Antibody Fv variants against a pilin

The target is pilin from Gammaproteobacteria.

Target sequence: MQRAHAEVAAYKSAVEEYLSKGQTSITNTELGYTPSNVTATAGGDIASFIADGSGSLEVTMGGNASPLVSGARITVLRSAEGVWSCDVDESGAASWRDSYMPAGCF

Starting Fv, numbered sequentially along each chain: VH: QVQLQQSGPRLVRPSQTLSLTCAISGDSVSSSRVAWSWIRQSPSRGLEWLGRTLYTDLWVNDYAVSVKSRITVNPDTSRNQFTLQLNSVTPEDTALYYCARYNKKYDPGRRISTYYWGQGTLVTVSS VL: QSALTQPASVSGSPGQSITISCTGTSSDVGKLRHVNWYQQHPDKAPKVLLYEDSRRASGVSSRFSGSKSGNTASLTISGLQAEDQADYHCSSLASPSYTVFGGGTKLTVL

Modelled complex:
Amino acid sequence: MQRAHAEVAAYKSAVEEYLSKGQTSITNTELGYTPSNVTATAGGDIASFIADGSGSLEVTMGGNASPLVSGARITVLRSAEGVWSCDVDESGAASWRDSYMPAGCF
Amino acid sequence: QVQLQQSGPRLVRPSQTLSLTCAISGDSVSSSRVAWSWIRQSPSRGLEWLGRTLYTDLWVNDYAVSVKSRITVNPDTSRNQFTLQLNSVTPEDTALYYCARYNKKYDPGRRISTYYWGQGTLVTVSS
Amino acid sequence: QSALTQPASVSGSPGQSITISCTGTSSDVGKLRHVNWYQQHPDKAPKVLLYEDSRRASGVSSRFSGSKSGNTASLTISGLQAEDQADYHCSSLASPSYTVFGGGTKLTVL
Repeated sequence: MQRAHAEVAAYKSAVEEYLSKGQTSITNTELGYTPSNVTATAGGDIASFIADGSGSLEVTMGGNASPLVSGARITVLRSAEGVWSCDVDESGAASWRDSYMPAGCF
Repeated sequence: QVQLQQSGPRLVRPSQTLSLTCAISGDSVSSSRVAWSWIRQSPSRGLEWLGRTLYTDLWVNDYAVSVKSRITVNPDTSRNQFTLQLNSVTPEDTALYYCARYNKKYDPGRRISTYYWGQGTLVTVSS
Repeated sequence: QSALTQPASVSGSPGQSITISCTGTSSDVGKLRHVNWYQQHPDKAPKVLLYEDSRRASGVSSRFSGSKSGNTASLTISGLQAEDQADYHCSSLASPSYTVFGGGTKLTVL
């Protein structure tokens, strides 16, 4: 969980750069996004942003990740004011425990 | 033991700002794994989530798209409360407004993620 | 406006069983995540009934049960009683940051 969160969070700088140019449609190629061996293969772009600069980067746990966390979703969110946060949707993980939550995620 | 006590005016004129306060006892507004939320209810729209504030190591606010241009939710750690401000109201903002506590507390083997609701404040927007 | 579809009303006689459905769309929002159910009596705040699709909140009768199959969640009330007459709301996460509610179902006990 913490590794996947750190990997997704590394793309924040690229997002900020594209948003500063007024671009909100950001592809995986433009991010330089490479799927991790602990995340599921993306069915599309991980970035979703709108004109006010708010949006998110989302990945789903998978690949070689533990079966205990497989299916959990990590979302790194940006507010319109430029504040970043982290949310985890554990509903897809069959055997979730609180100890799997990355530091600073909700 | 957690109690939510709402306060604020019940009549607001169109174009003014709707302001409500939710006082918290038995928990802290800066408590981890808790989001402090505003939800409203009207006969025509049912229950509608408006926004939240939460603390993880910084304050985070999230707002519904339908109101995000007009809404602010502010925590107040000194008074242990949080507020709703909704600008430029119209009669369509007439509703029963609830503050609510959303707990994402994780005990070993079980997540309990439900809303605990305040008493509600009926706000009428009318001239 | 609601991302979750509930029947507007349901009715039943005392002692019968009734089921209230909650259906999301087949796309992003329609993938139901954990579904909660809230009971709301007239002039009262909603109160949690079920969470995690099927788990009963503390003090909730075993007459209330929940299930989820595909993109539809169901609340079943067996042994229907007059006190069960209320509005029932389903909820799910539409995105990590916010909750969507169903349109609500008014249950009438005949």

All the structures here, and every judgment of whether a change strengthens or weakens binding, come from computation rather than measurement.

If you make heavy-chain Ala35Phe in the starting Fv, predicted binding to the target goes down. The alanine, in CDR-H1, rests against target Phe106, and the variant cannot be placed on the target with confidence. A phenyl ring probably needs more room than this spot offers, so the starting design remains the running best.

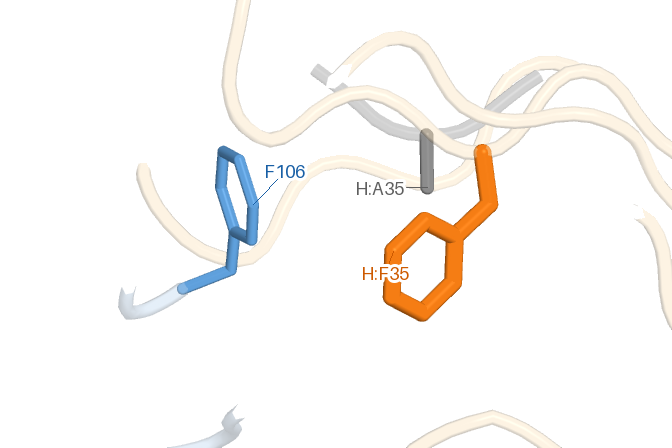
Heavy-chain Ala35Phe beside target Phe106, with the old side chain in gray, the new one in orange and the target in blue. The close-ups each come from a single predicted structure, whose polar contacts are dashed; the text goes by what most predictions agree on, which may be fewer bonds.

With heavy-chain Thr56Tyr + Arg111Asp + light-chain Pro96Tyr, the modelled association seems to deteriorate. In the running best, Thr56 of CDR-H2 lies against target Gly104 and Phe106, Arg111 of CDR-H3 forms a salt bridge with target Glu90, and Pro96 of CDR-L3 sits on target Thr75 and Asp87. The variant has no reliable pose. Either tyrosine could crowd a close contact, and the aspartate could repel the glutamate, but these effects cannot be separated.

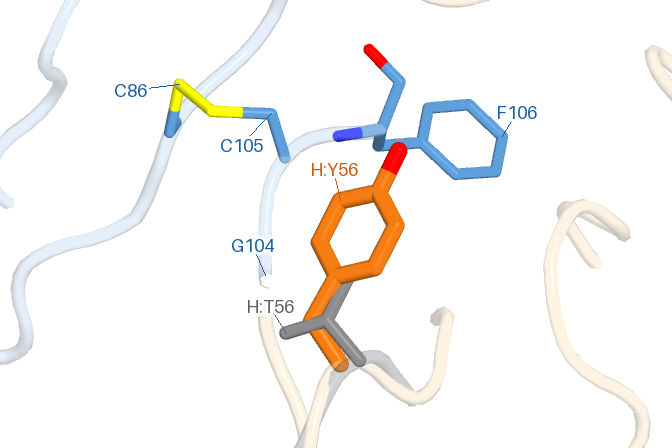
Heavy-chain Thr56Tyr, superposed near target Cys86, Gly104, Cys105 and Phe106.

Introducing heavy-chain Tyr102Phe + Lys104Ser + Tyr106Leu, all in CDR-H3, is predicted to lower binding. Tyr102 has no consistent contact, but Lys104 pairs with target Asp87 and hydrogen bonds to the backbone of target Val88 and Phe106. Heavy-chain Tyr106 hydrogen bonds to target Glu90 and lies along target Trp96 and Asp98. Serine lacks the lysine's reach and charge, and leucine has no hydroxyl, so lost polar contacts are a plausible cause, though the variant's placement is uncertain.

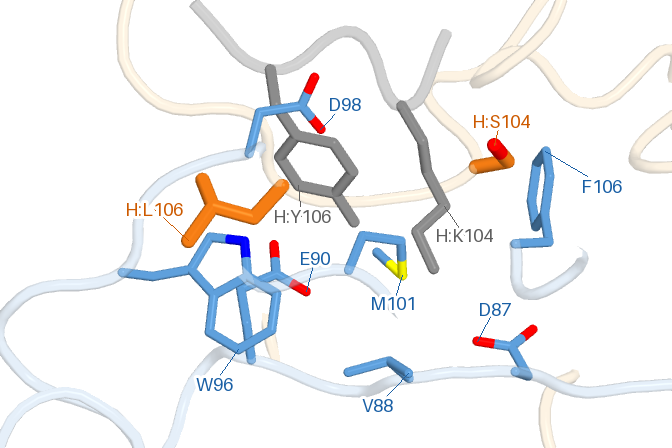
Heavy-chain Lys104Ser + Tyr106Leu, superposed among target Asp87, Val88, Glu90, Trp96, Asp98 and Phe106.

With heavy-chain Leu54Tyr + Arg111Thr + Ser113Gln, the Fv likely ranks above the running best in predicted binding. Tyr54 in CDR-H2 meets target Phe106 as the leucine did, now with an aromatic ring. In CDR-H3, Thr111 gives up the salt bridge to target Glu90, which Gln113 just grazes.

Contacts also shift elsewhere. Heavy-chain Arg33 gains a salt bridge to target Glu90, the backbone of heavy-chain Tyr106 hydrogen bonds to target Asp98, and light-chain His34 hydrogen bonds to target Asp89. Some packing is lost, as is a salt bridge from heavy-chain Lys68 in the framework to target Asp52. No single change can take the credit, and all three are carried forward.

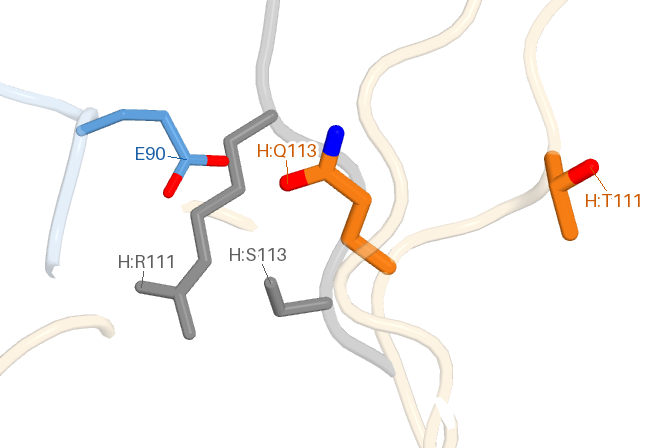
Heavy-chain Arg111Thr + Ser113Gln, superposed near target Glu90.

If you make heavy-chain Arg33Leu + Val34Leu + Tyr106Ile, computed binding goes down sharply. Arg33 in CDR-H1 bridges target Glu90 and Asp98, hydrogen bonds to the backbone of target Val88 and leans on target Met101. Its neighbour Val34 only brushes target Phe106, while heavy-chain Tyr106 lies against target Trp96. No dependable pose emerges. Removing a positive charge from between two carboxylates looks costly, although the other changes may contribute.

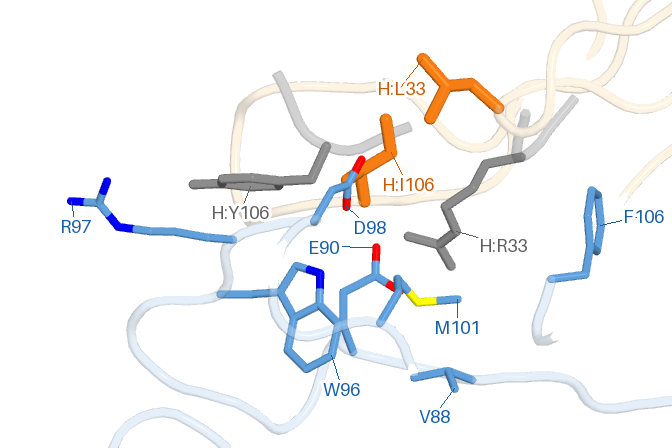
Heavy-chain Arg33Leu + Tyr106Ile, superposed among target Val88, Glu90, Trp96, Asp98 and Met101.

With heavy-chain Arg33Glu + Val34Leu + Tyr106His, the predicted association seems to deteriorate badly, again without a trustworthy pose. Glutamate would bring a negative charge to the target acids that the arginine paired with, and histidine offers target Trp96 a smaller ring. Since this variant and the previous one share Val34Leu and both replace the tyrosine, neither isolates the arginine's role.

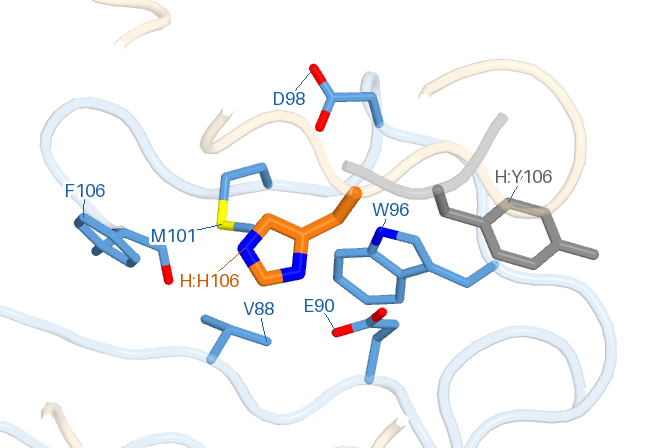
Heavy-chain Tyr106His with target Glu90, Trp96, Asp98 and Met101.

Introducing heavy-chain Ala35Met is expected to lower binding greatly. A long, flexible side chain replaces the methyl group against target Phe106, and the complex is no longer modelled with confidence. Phenylalanine and methionine have now each been tried alone here, and together they suggest a space too tight for a large residue, even one that can bend.

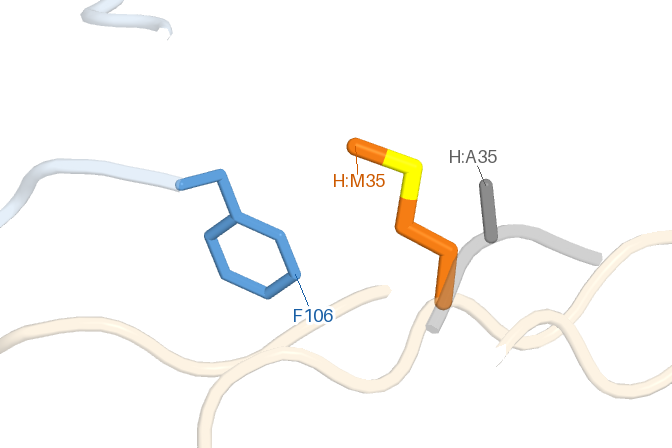
Heavy-chain Ala35Met beside target Phe106.

With heavy-chain Arg52Asp + Tyr54Val + light-chain Ser97Ile, the Fv likely ranks far below the running best in computed binding. In CDR-H2, Tyr54 presses against target Phe106 and Arg52 only skims it, while Ser97 in CDR-L3 makes glancing contact with target Leu77. Valine may be too short to replace the ring, and aspartate may sit poorly near target Asp87, the arginine's partner in the starting design. Without a reliable pose, both ideas remain tentative.

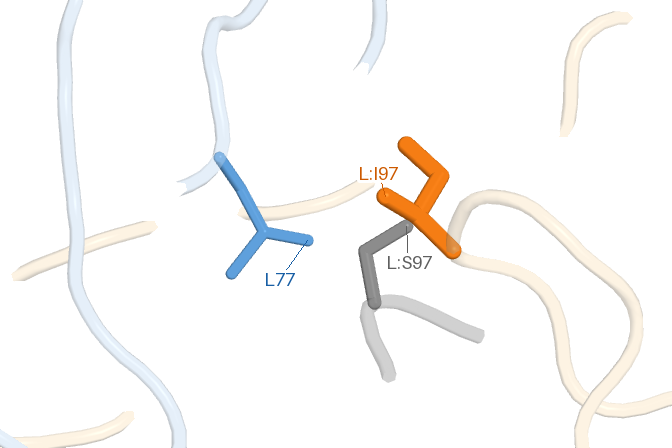
Light-chain Ser97Ile, superposed beside target Leu77.

If you make heavy-chain Thr111Arg + Thr114Ser, predicted binding goes up. Neither CDR-H3 position holds a persistent target contact before or after, so the restored arginine does not recover its salt bridge to target Glu90. Elsewhere, heavy-chain Val60 loses its contact with target Ser85. The contacts do not explain the gain, but both changes join the running best.

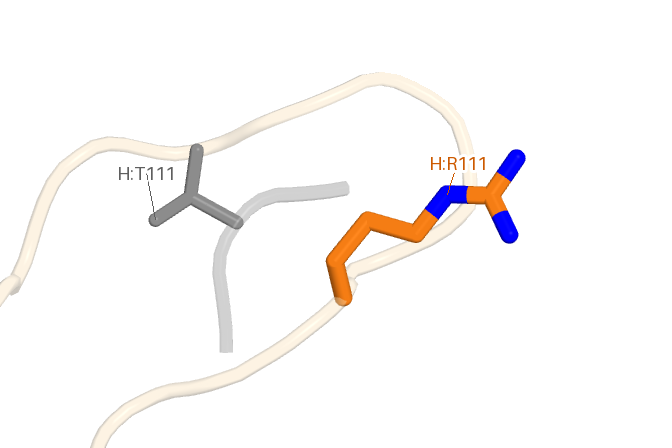
Heavy-chain Thr111Arg in superposition, with no target residue near enough to be drawn.

With heavy-chain Tyr54Leu + light-chain Lys31Tyr, the modelled association seems to weaken. Leucine still reaches target Phe106, and position 31 in CDR-L1 has no lasting contact with either side chain. Heavy-chain Val60 returns to target Ser85, while heavy-chain Arg33 loses its hydrogen bond to the backbone of target Val88. The result fits a preference for tyrosine at heavy-chain position 54, though that position has not been changed alone.

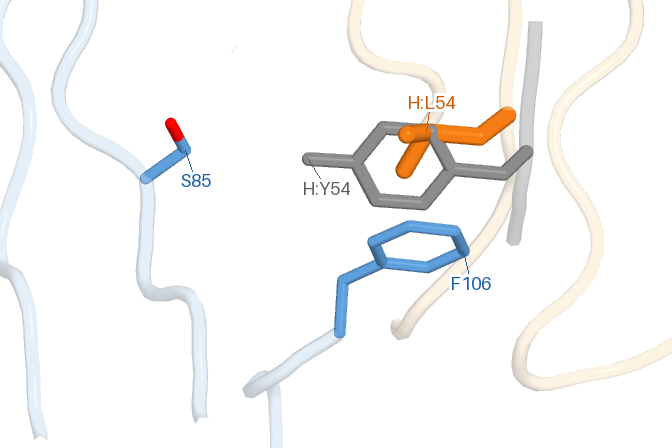
Heavy-chain Tyr54Leu with target Ser85 and Phe106.

Introducing heavy-chain Tyr106Arg is predicted to raise binding. Arginine keeps the tyrosine's contact with target Trp96 and its backbone hydrogen bond to target Asp98, and adds packing and a salt bridge with target Glu90. Next door, heavy-chain Asp107 now settles against target Arg97 and makes backbone-mediated hydrogen bonds with target Asp98. Arginine probably suits this site because it can lie along an indole ring while offering its charge to a carboxylate. This variant becomes the running best.

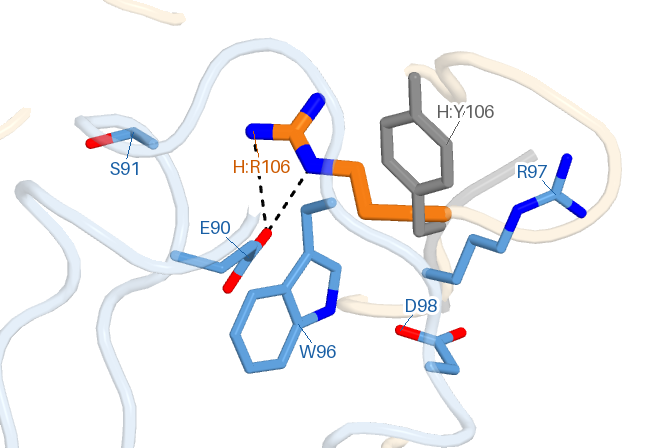
Heavy-chain Tyr106Arg among target Glu90, Ser91, Trp96, Arg97 and Asp98.

With light-chain Arg33Phe, the Fv likely ranks below the running best in predicted affinity. This CDR-L1 arginine has mixed surroundings, forming a salt bridge with target Glu58 while sitting near the like charge of target Arg73. Phenylalanine removes that repulsion and packs against target Arg73 and Asp89. However, the salt bridge goes, as does the hydrogen bond from light-chain His34 to target Ser91, and the new packing apparently does not make up for them.

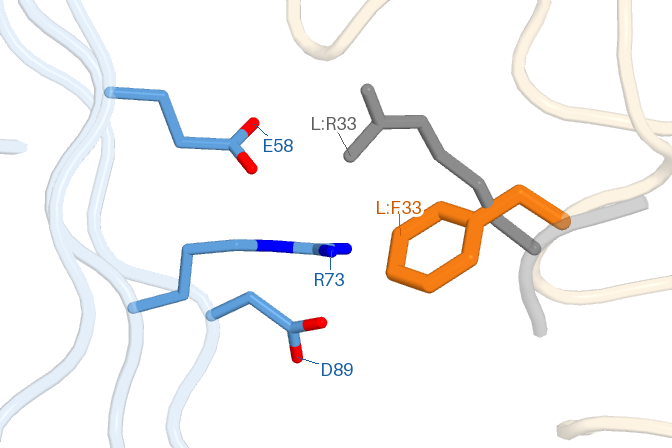
Light-chain Arg33Phe with target Glu58, Arg73 and Asp89.

If you make heavy-chain Val34Ala + Tyr54Ala + light-chain Arg33Leu, expected binding drops steeply. The alanines trim two side chains that meet target Phe106, the valine marginally and the tyrosine substantially, and leucine cannot pair with target Glu58. The variant has no convincing placement, perhaps because two separate parts of the interface are weakened at once.

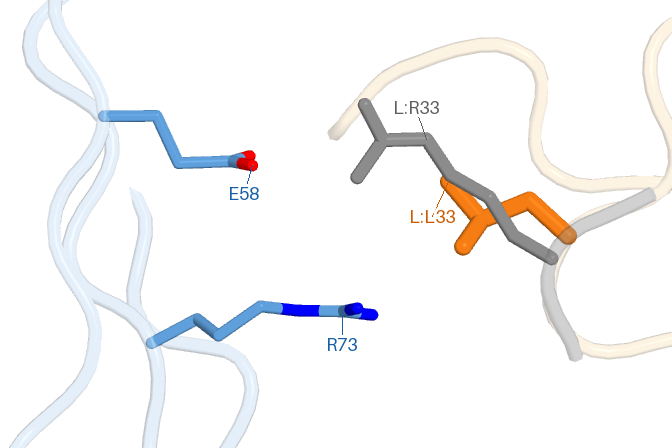
Light-chain Arg33Leu, superposed near target Glu58 and Arg73.

With light-chain His34Leu, the computed association seems to deteriorate severely. The CDR-L1 histidine rests on target Asp89 and hydrogen bonds to both it and target Ser91. Leucine merely packs against the serine, and heavy-chain Asp107 also loses a backbone hydrogen bond to target Asp98. As this is a single change, it argues strongly that this polar patch needs a hydrogen-bonding partner.

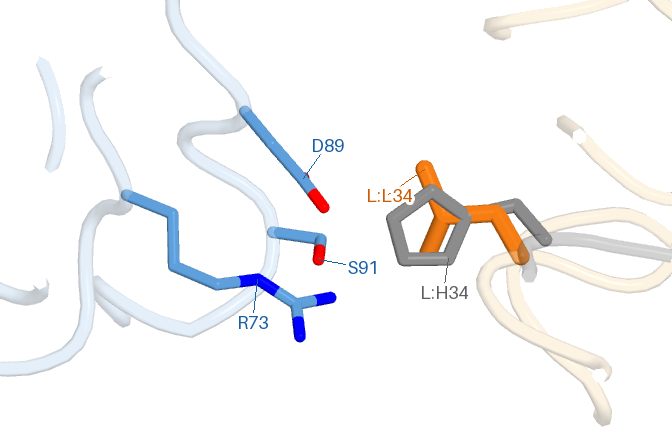
Light-chain His34Leu with target Arg73, Asp89 and Ser91.

Introducing heavy-chain Arg33Asn + Thr56His + light-chain Arg33Tyr is predicted to lower binding by a wide margin. Neither neutral replacement can reproduce the arginine salt bridges, to target Glu90 and Asp98 from the heavy chain and to target Glu58 from the light chain. Histidine also adds bulk beside target Gly104 and Phe106. The pose is too uncertain to say which matters most.

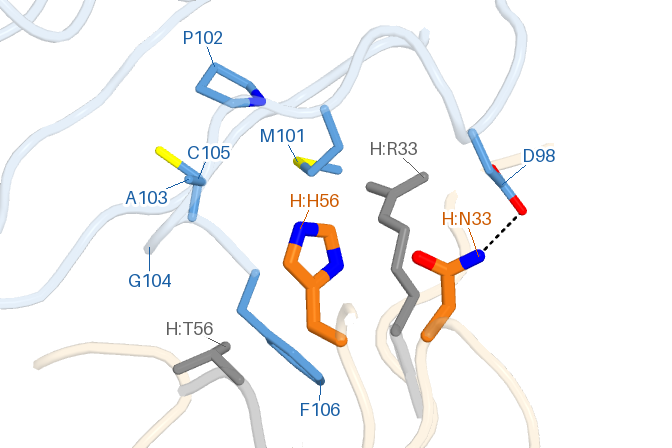
Heavy-chain Arg33Asn + Thr56His near target Asp98, Met101, Gly104 and Phe106.

With heavy-chain Asp107Leu + light-chain Ser95Thr, the Fv likely ranks far below the running best in modelled binding. Asp107 sits close to the like charge of target Asp98, yet it hydrogen bonds with that residue and packs against it and target Arg97. Leucine keeps none of these contacts, and in CDR-L3 Thr95 loses the serine's faint touch on target Leu77. The CDR-H3 loss looks the likelier cause, but neither change is tested separately.

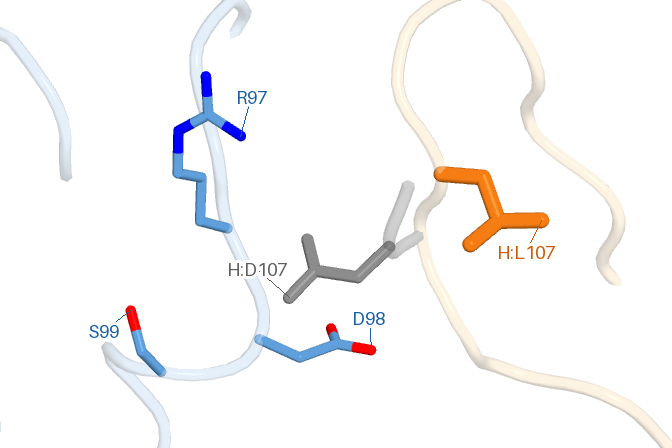
Heavy-chain Asp107Leu with target Arg97, Asp98 and Ser99.

The best design overall carries heavy-chain Leu54Tyr + Tyr106Arg + Ser113Gln + Thr114Ser, with heavy-chain Arg111 back in place and the light chain unchanged. It is predicted to bind far better than the starting Fv, and its interface is modelled with confidence.

Its sequence is: VH: QVQLQQSGPRLVRPSQTLSLTCAISGDSVSSSRVAWSWIRQSPSRGLEWLGRTYYTDLWVNDYAVSVKSRITVNPDTSRNQFTLQLNSVTPEDTALYYCARYNKKRDPGRRIQSYYWGQGTLVTVSS VL: QSALTQPASVSGSPGQSITISCTGTSSDVGKLRHVNWYQQHPDKAPKVLLYEDSRRASGVSSRFSGSKSGNTASLTISGLQAEDQADYHCSSLASPSYTVFGGGTKLTVL

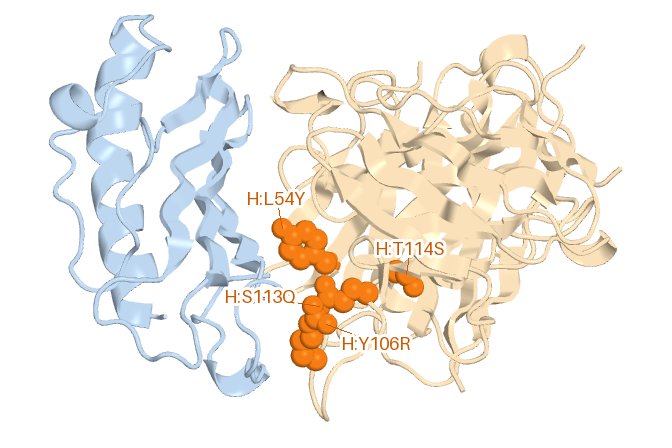
The whole final complex, with the target in pale blue, the binder in pale orange and the side chains that differ from the start as orange spheres.

The predictions favor a binder that meets this target's acids with long, positively charged side chains: heavy-chain Arg33 at target Glu90 and Asp98, heavy-chain Lys104 at target Asp87, heavy-chain Arg106 at target Glu90, and light-chain Arg33 at target Glu58. Single changes support the latter two. They also favor hydrogen-bonding partners, most clearly light-chain His34 for target Asp89 and Ser91, and probably heavy-chain Asp107 for target Asp98. Heavy-chain Gln113 adds a hydrogen bond to target Glu90 in the final model.

Around target Phe106, the preferred arrangement is a small heavy-chain Ala35 and, less certainly, an aromatic Tyr54 and a compact Thr56 on the same chain, while light-chain Pro96 covers target Thr75 and Asp87. The predictions argue against adding bulk at heavy-chain position 35, removing or reversing the paired positive charges, and trading polar contacts for hydrophobic ones, even where a nearby like charge makes the trade look attractive.